A binder for this HEPN domain-containing protein had to cover a largely helical surface where aromatic and aliphatic side chains lay among charged ones. Burying the former tends to pay, while burying the latter is costly unless they find polar partners.

The target sequence was: MDAKRSLVRNWIMKARRDLLSAKKLARGKELYLDTAIYHCQQLAEKVIKGWLVYNDIPFSKTHDLRLLVALAAETETRFNEWLDAAEQITPYATAYRYPGEVLEPTEEEYQKVFKAAVDFYGFVCSLLPPELTVP

The starting nanobody, the first lead, was: QVQLQESGGGLVQPGGSLRLSCAASGRISGINVGSWFRQAPGKEREFVATAIFSSGMIFYADSVQGRFTVSRDNAKNTVYLQMNSLKPEDTAVYYCAIHAWDLDGDLLHYWGQGTQVTVSS

Predicted structure:
Amino acid sequence: MDAKRSLVRNWIMKARRDLLSAKKLARGKELYLDTAIYHCQQLAEKVIKGWLVYNDIPFSKTHDLRLLVALAAETETRFNEWLDAAEQITPYATAYRYPGEVLEPTEEEYQKVFKAAVDFYGFVCSLLPPELTVP
Amino acid sequence: QVQLQESGGGLVQPGGSLRLSCAASGRISGINVGSWFRQAPGKEREFVATAIFSSGMIFYADSVQGRFTVSRDNAKNTVYLQMNSLKPEDTAVYYCAIHAWDLDGDLLHYWGQGTQVTVSS
């Protein structure tokens, strides 16, 4: 596997770790939904960055999925269907990570974001060679 | 690594139909994503279709839109590609990939070795 394909695979595997981390943090006796929802944003950010690397599309250091999805859509127009999901997920790069009026998302809010992020992960993986997306 | 076998390929005349099947083994609680791609001789792999079953979002390549349909049968751990109005340019090896939740809540990835579809008079 050449260096680019190894880097892409590393991005996807890190995204998968965020996905599984969010699941672990949102299950069990104690729920850590503030941290779990952050991992949903990280999952989405990393998987699209992997796809951008695969397609040799440079991107700035950003957590803003709206910018990353719009950039990807210039090459792969199906990404336009994900602009609303990007808007939905982007705030959780910073939301609930610091003290504020509301300390945690509701379980309903978390589940909506998790579903959007996992669906996006599945979509992006479907655009990549399978050998880059399997653990 | 989990693998799967595609089936349902074969030789068909232009305008004909085929249904490809992609069955995963193991203890699966549900299929989240079913994807199909194809590769013709001397060409790069081409996206065909992806269904994200949890949201009902389904994406097709422009070349197959309106002719192909992705579906699933969770009881059989199977994803299908129904191919109608087949054209010679649909000739390729078809590969599927599945993302599924196992009974322990882990995300499993399944991918296959391919099945040949040939559309020829």
């Amino acid at each position: 596997m050449d260096a680019k394909r190894s880097l892409v695979r590393n991005w996807i595997m890190k995204a998968r770790r965020d996905l599984l981390s969010a699941k672990k943090l949102a299950r069990g006796k104690e729920l850590y939904l503030d941290t779990a929802i952050y991992h949903c944003q990280q999952l989405a950010e990393k998987v699209i960055k992997g796809w951008l690397v695969y397609n040799d599309i440079p991107f700035s250091k950003t957590h803003d999925l709206r910018l990353l999805v719009a950039l990807a859509a210039e090459t792969e127009t199906r990404f336009n269907e994900w602009l609303d999901a990007a808007e939905q997920i982007t705030p959780y790069a910073t939301a609930y990570r610091y003290p504020g009026e509301v300390l945690e998302p509701t379980e309903e809010e978390y589940q909506k974001v998790f579903k959007a992020a996992v669906d996006f992960y599945g979509f992006v993986c479907s655009l990549l060679p399978p050998e880059l997306t399997v653990p | 690594q989990v693998q799967l076998q595609e089936s349902g390929g074969g030789l068909v005349q232009p305008g004909g139909s085929l249904r490809l099947s992609c069955a995963a083994s193991g203890r699966i609680s549900g299929i989240n994503v079913g994807s199909w791609f194809r590769q013709a001789p001397g060409k790069e792999r081409e996206f065909v279709a992806t269904a994200i079953f949890s949201s009902g979002m389904i994406f097709y390549a422009d070349s197959v839109q309106g002719r192909f349909t992705v579906s699933r049968d969770n009881a059989k751990n199977t994803v299908y590609l129904q191919m109608n109005s087949l054209k010679p340019e649909d000739t390729a090896v078809y590969y599927c990939a599945i993302h599924a939740w196992d009974l322990d809540g882990d995300l499993l990835h399944y991918w296959g070795q391919g099945t040949q579809v040939t559309v020829s008079s």

All structures were modeled, and every verdict on binding was a prediction drawn from them, not a measurement. Numbering ran sequentially along each chain, not by an antibody scheme. Swapped residues always belonged to the binder, and their contact partners to the target.

The first design combined Val33 to Ile in CDR1 with His109 to Thr in CDR3. Valine had rested on Gly122, while histidine touched Val134 and hydrogen-bonded to the Thr133 backbone. Predicted target engagement fell sharply relative to the current lead. No reliable pose emerged, so neither swap could be singled out.

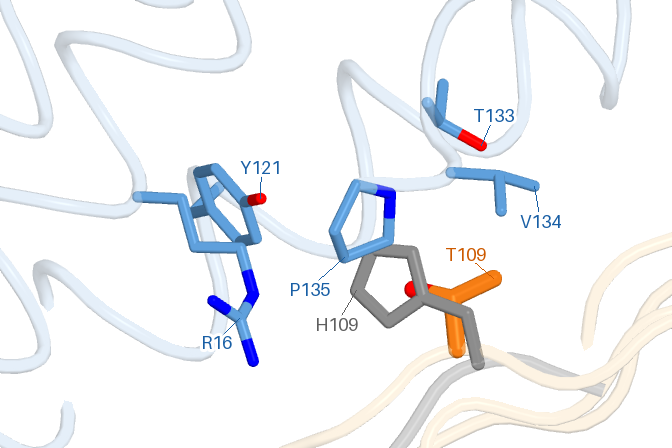
His109 to Thr is shown with the old side chain gray, the new one orange, and target residues including Thr133 and Val134 blue. The close-ups each come from a single predicted structure, whose polar contacts are dashed; the text goes by what most predictions agree on, which may be fewer bonds.

Next came Gly30 to Ser, at a CDR1 position without steady contacts, and His109 to Arg, beside Thr133 and Val134. The pair made predicted binding stronger and was carried forward. Arginine kept both neighbors and hydrogen-bonded to Thr133 and the Cys125 backbone. Its long reach and several donor groups plausibly helped, though it was not tested alone.

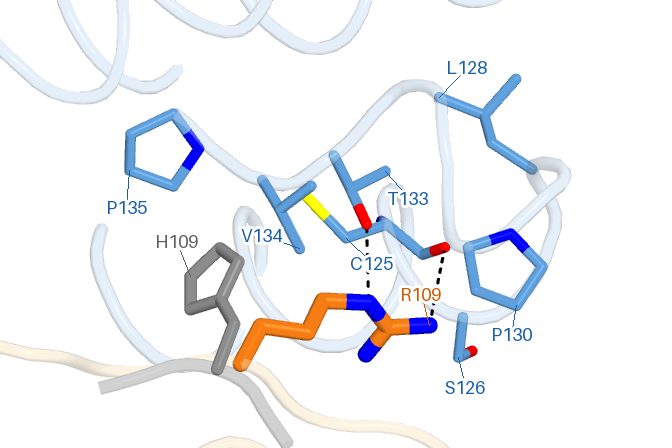
His109 to Arg is shown with target Cys125, Thr133 and Val134.

Ser35 to Arg replaced a small CDR1 residue that grazed Ser126. On this prediction, the swap would make binding far weaker. The complex could not be modeled confidently; perhaps arginine lacked room.

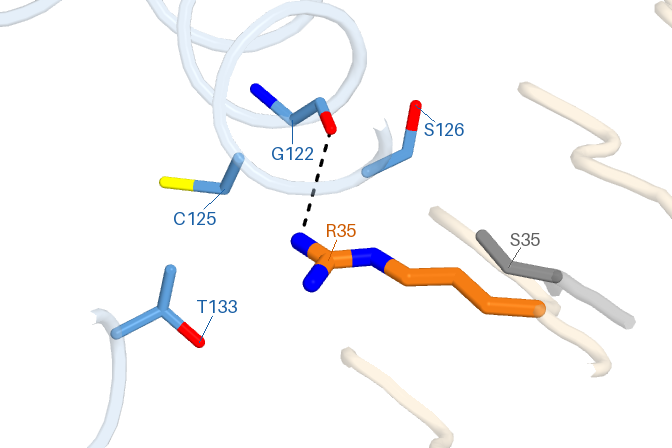
Ser35 to Arg is shown with target Gly122, Cys125 and Ser126.

Asn32 to His altered a CDR1 residue that only brushed Val118 and Asp119. Predicted engagement improved, and this design became the current lead. Histidine lay against Val118 and hydrogen-bonded to Asp119, suggesting that its polar ring suited both the greasy neighbor and the acidic one.

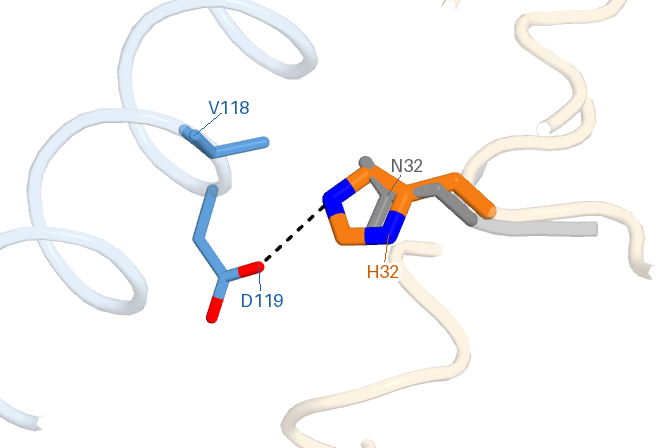
Asn32 to His is shown with target Val118 and Asp119.

Another design joined Val33 to Ala, Met57 to Lys, His99 to Ala and Arg109 to His. Val33 had touched Gly122, Met57 in CDR2 met Trp82, His99 in CDR3 met Tyr121 and Cys125, and Arg109 bonded to Cys125 and Thr133. The swaps made modeled binding weaker. Lysine still reached Trp82, but both alanines lost steady contact, and His109 merely leaned on Tyr121. Lost packing and hydrogen bonds probably outweighed gains elsewhere.

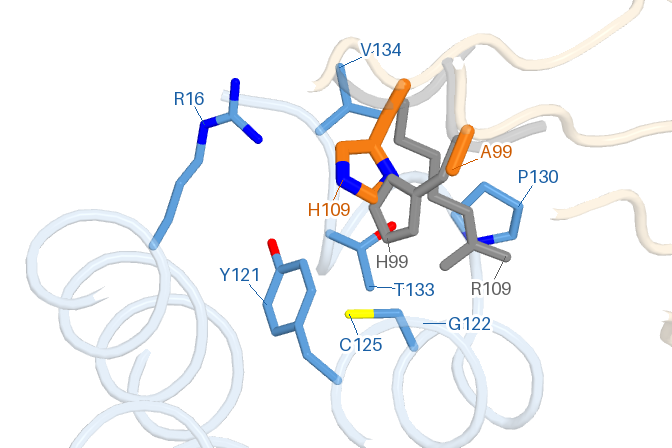
Arg109 to His and His99 to Ala are shown with target Tyr121, Cys125 and Thr133.

Ser55 to Ala, in CDR2 at the fringe of Lys115 and Asp119, accompanied Arg109 to Lys, where arginine touched Pro130 besides its hydrogen-bond partners. On this prediction, binding would be weaker. Lysine preserved the bonds to Cys125 and Thr133, so these alone did not ensure success. Ala55 pressed a nonpolar group against Asp119, and binder Ile52 left target Trp82; either might have hurt.

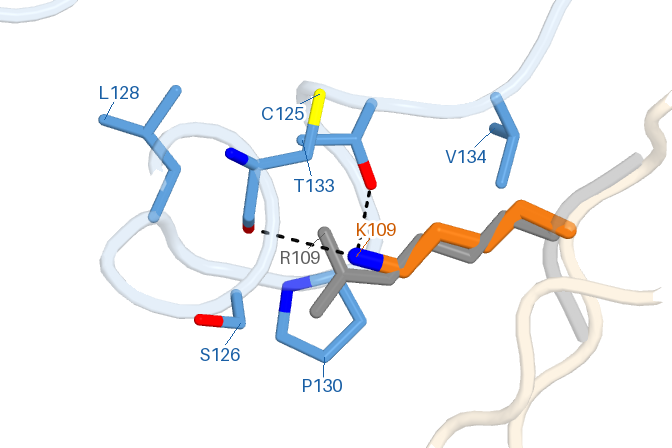
Arg109 to Lys is shown with target Cys125, Pro130 and Thr133.

His32 to Tyr and Arg109 to Ala replaced the partner of Asp119 and that of Cys125 and Thr133. Predicted engagement was reduced relative to the current lead. Tyrosine bonded instead to the backbone at Val118 and Gly122, while alanine touched only Val134. The new contacts apparently did not repay the lost ones.

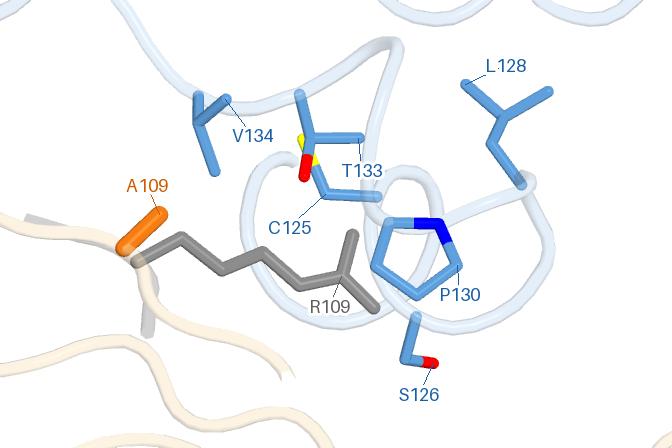
Arg109 to Ala is shown with target Cys125, Thr133 and Val134.

Ser35 to Pro, Ser54 to Gly, Gly105 to Leu and Asp106 to Ser spanned all three CDRs. Ser54 had hydrogen-bonded to Asp119; the others skimmed Ser126, Lys23 and Leu20, respectively. Together they made computed binding much weaker. Pro35 settled on Ser126 and the Leu105 backbone bonded to Lys23, but Gly54 gave up Asp119 and binder Thr50 lost its hydrogen bond to Ser126. Those polar losses were a plausible cause.

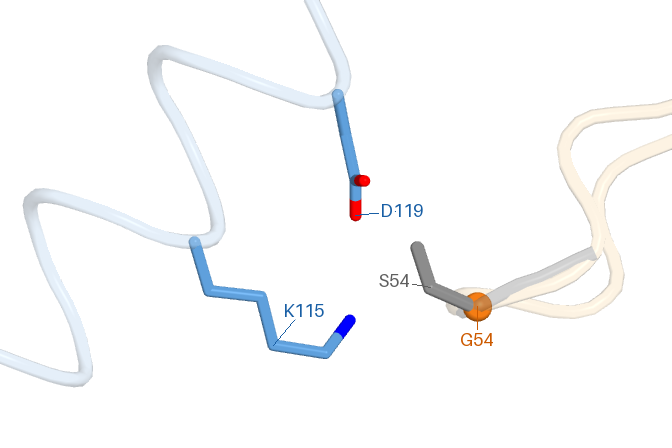
Ser54 to Gly is shown with target Lys115 and Asp119.

Ile58 to Thr changed a CDR2 residue with no lasting target contact. On this prediction, binding would be about the same, and the current lead stayed. Threonine found no partner either, which likely explained the indifference.

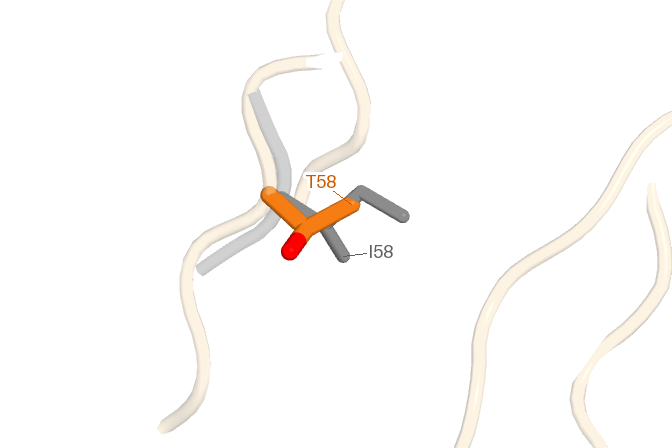
Ile58 to Thr is shown with no target residue near enough to draw.

Gly105 to Leu, at the edge of Lys23, was paired with Arg109 to Tyr, where arginine engaged Cys125, Pro130 and Thr133. Expected engagement dropped far below the current lead's. The Leu105 backbone bonded to Lys23, while tyrosine lay on Thr133 and Val134 without hydrogen bonds. Losing those bonds may have mattered, as may binder Ile52 parting from Trp82.

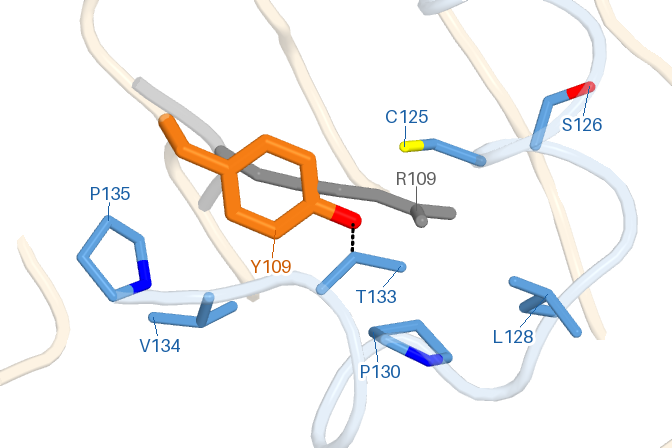
Arg109 to Tyr is shown with target Cys125, Thr133 and Val134.

Val33 to Tyr, Ser54 to Gln, Phe59 to Ile and Arg109 to Ile came together. Phe59 in CDR2 had nestled among Arg78, Glu81, Trp82 and Phe123, and the others' partners included Gly122, Asp119 and Thr133. The set made predicted binding far weaker. Without a trustworthy pose, crowding by tyrosine at Gly122 remained only a guess.

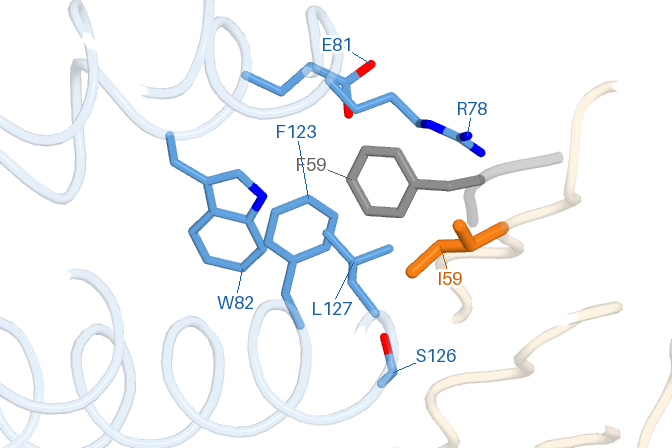
Phe59 to Ile is shown with target Arg78, Glu81, Trp82 and Phe123.

Ser35 to Asp and, in CDR3, Ala97 to Arg put charges at positions that lightly touched Ser126 and Pro130. On this prediction, binding would be much weaker. Neither newcomer made firm contact. Binder Arg45 lost its salt bridge with Glu131, Phe47 its packing on Leu127, and Thr50 its bond to Ser126, suggesting that the charged side chains disturbed the surrounding interface.

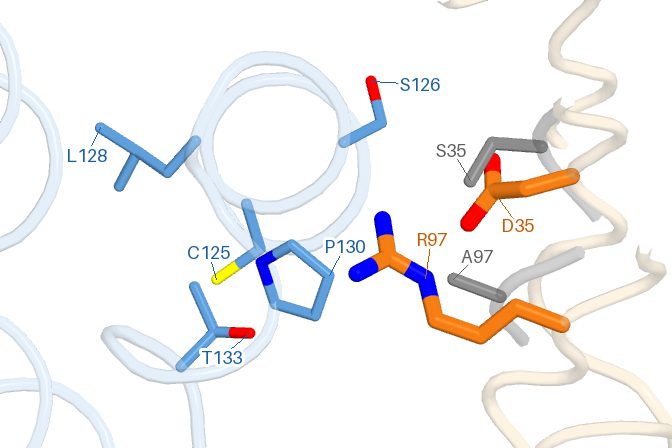
Ala97 to Arg and Ser35 to Asp are shown with target Cys125, Ser126 and Pro130.

Phe59 to Met, alone, replaced the ring lying among Arg78, Glu81, Trp82 and Phe123. Modeled engagement was greatly reduced. Methionine kept all those neighbors except Glu81, so a flat, rigid aromatic probably fitted this patch better than a flexible chain.

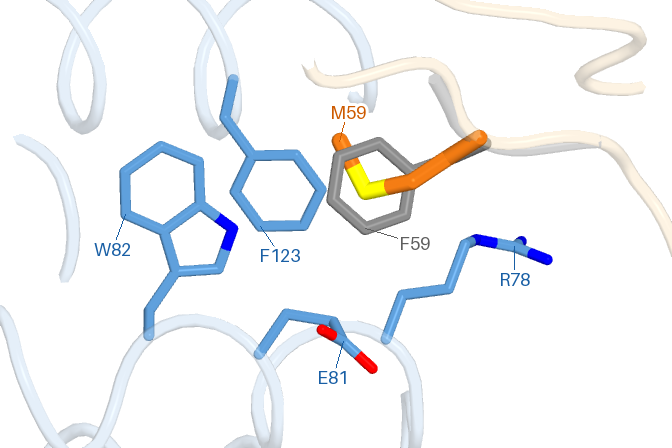
Phe59 to Met is shown with target Arg78, Glu81, Trp82 and Phe123.

Within CDR2, one design carried Thr50 to Asn, Ser54 to Arg, Ser55 to His and Phe59 to Tyr. Thr50 had bonded to Ser126 and Ser54 to Asp119, while Ser55 grazed Lys115 and Asp119 and Phe59 occupied the Trp82 patch. These swaps made predicted binding far weaker. No dependable pose was available to explain why.

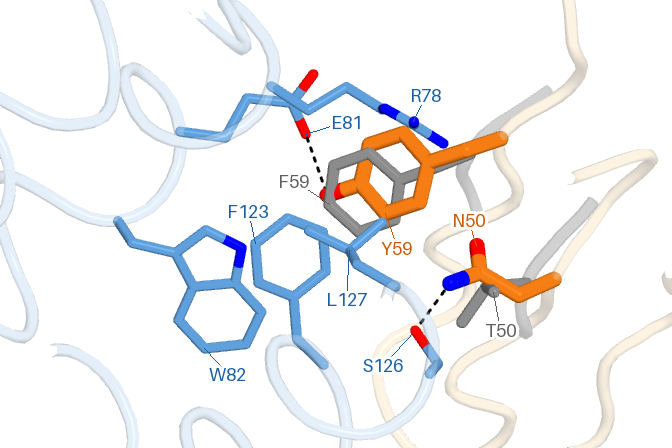
Phe59 to Tyr and Thr50 to Asn are shown with target Trp82, Phe123 and Ser126.

Ile58 to Thr returned alongside His99 to Leu, Asp102 to Arg and Arg109 to Asn. Ile58 and CDR3's Asp102 had no steady partners, His99 touched Tyr121 and Cys125, and Arg109 engaged Cys125, Pro130 and Thr133. On this prediction, binding would be stronger, and all four swaps were kept. Leucine retained only Tyr121, asparagine only a hydrogen bond to Thr133, and the other two still lacked partners. Leucine may have suited the aromatic ring, but the contacts did not explain the gain.

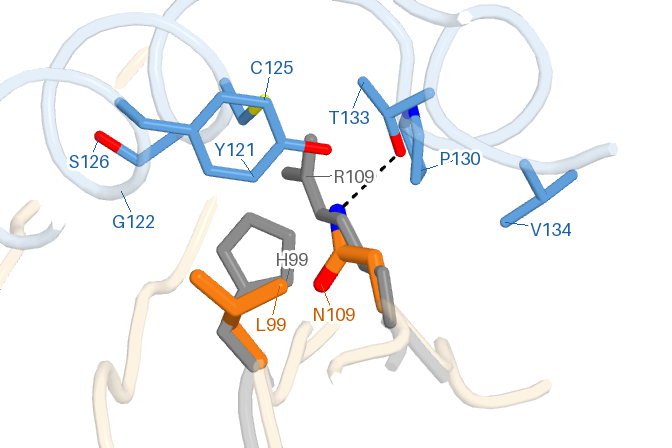
Arg109 to Asn and His99 to Leu are shown with target Tyr121, Cys125 and Thr133.

That design was the best overall, with a confidently modeled interface and far stronger predicted binding than the start. It carried Gly30 to Ser, Asn32 to His, Ile58 to Thr, His99 to Leu, Asp102 to Arg and His109 to Asn.

Its sequence was: QVQLQESGGGLVQPGGSLRLSCAASGRISSIHVGSWFRQAPGKEREFVATAIFSSGMTFYADSVQGRFTVSRDNAKNTVYLQMNSLKPEDTAVYYCAILAWRLDGDLLNYWGQGTQVTVSS

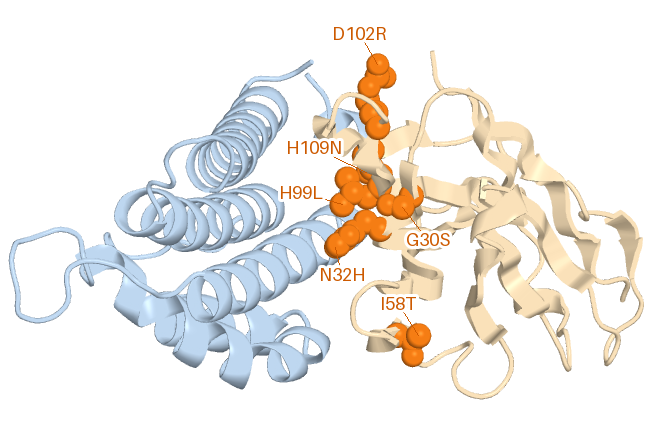
The final complex is shown with the target pale blue, the binder pale orange, and side chains differing from the start as orange spheres.

The predictions most clearly favored a binder with phenylalanine at 59, against target Trp82 and Phe123, and histidine at 32, meeting Val118 and Asp119. Combined swaps pointed more tentatively to valine at 33 over Gly122, small hydroxyl side chains at 50 and 54 for Ser126 and Asp119, leucine at 99 on Tyr121, and a hydrogen-bonding asparagine or arginine at 109 for Thr133. The final model also used binder residues that were never varied, including Trp101 on Leu19 and Phe114, framework Phe47 and Trp111 on Leu127 and Pro130, and Arg45 paired with Glu131. The predictions disfavored replacing Phe59, placing a charge at 35, and combinations that broke the hydrogen bonds to target Asp119 or Ser126.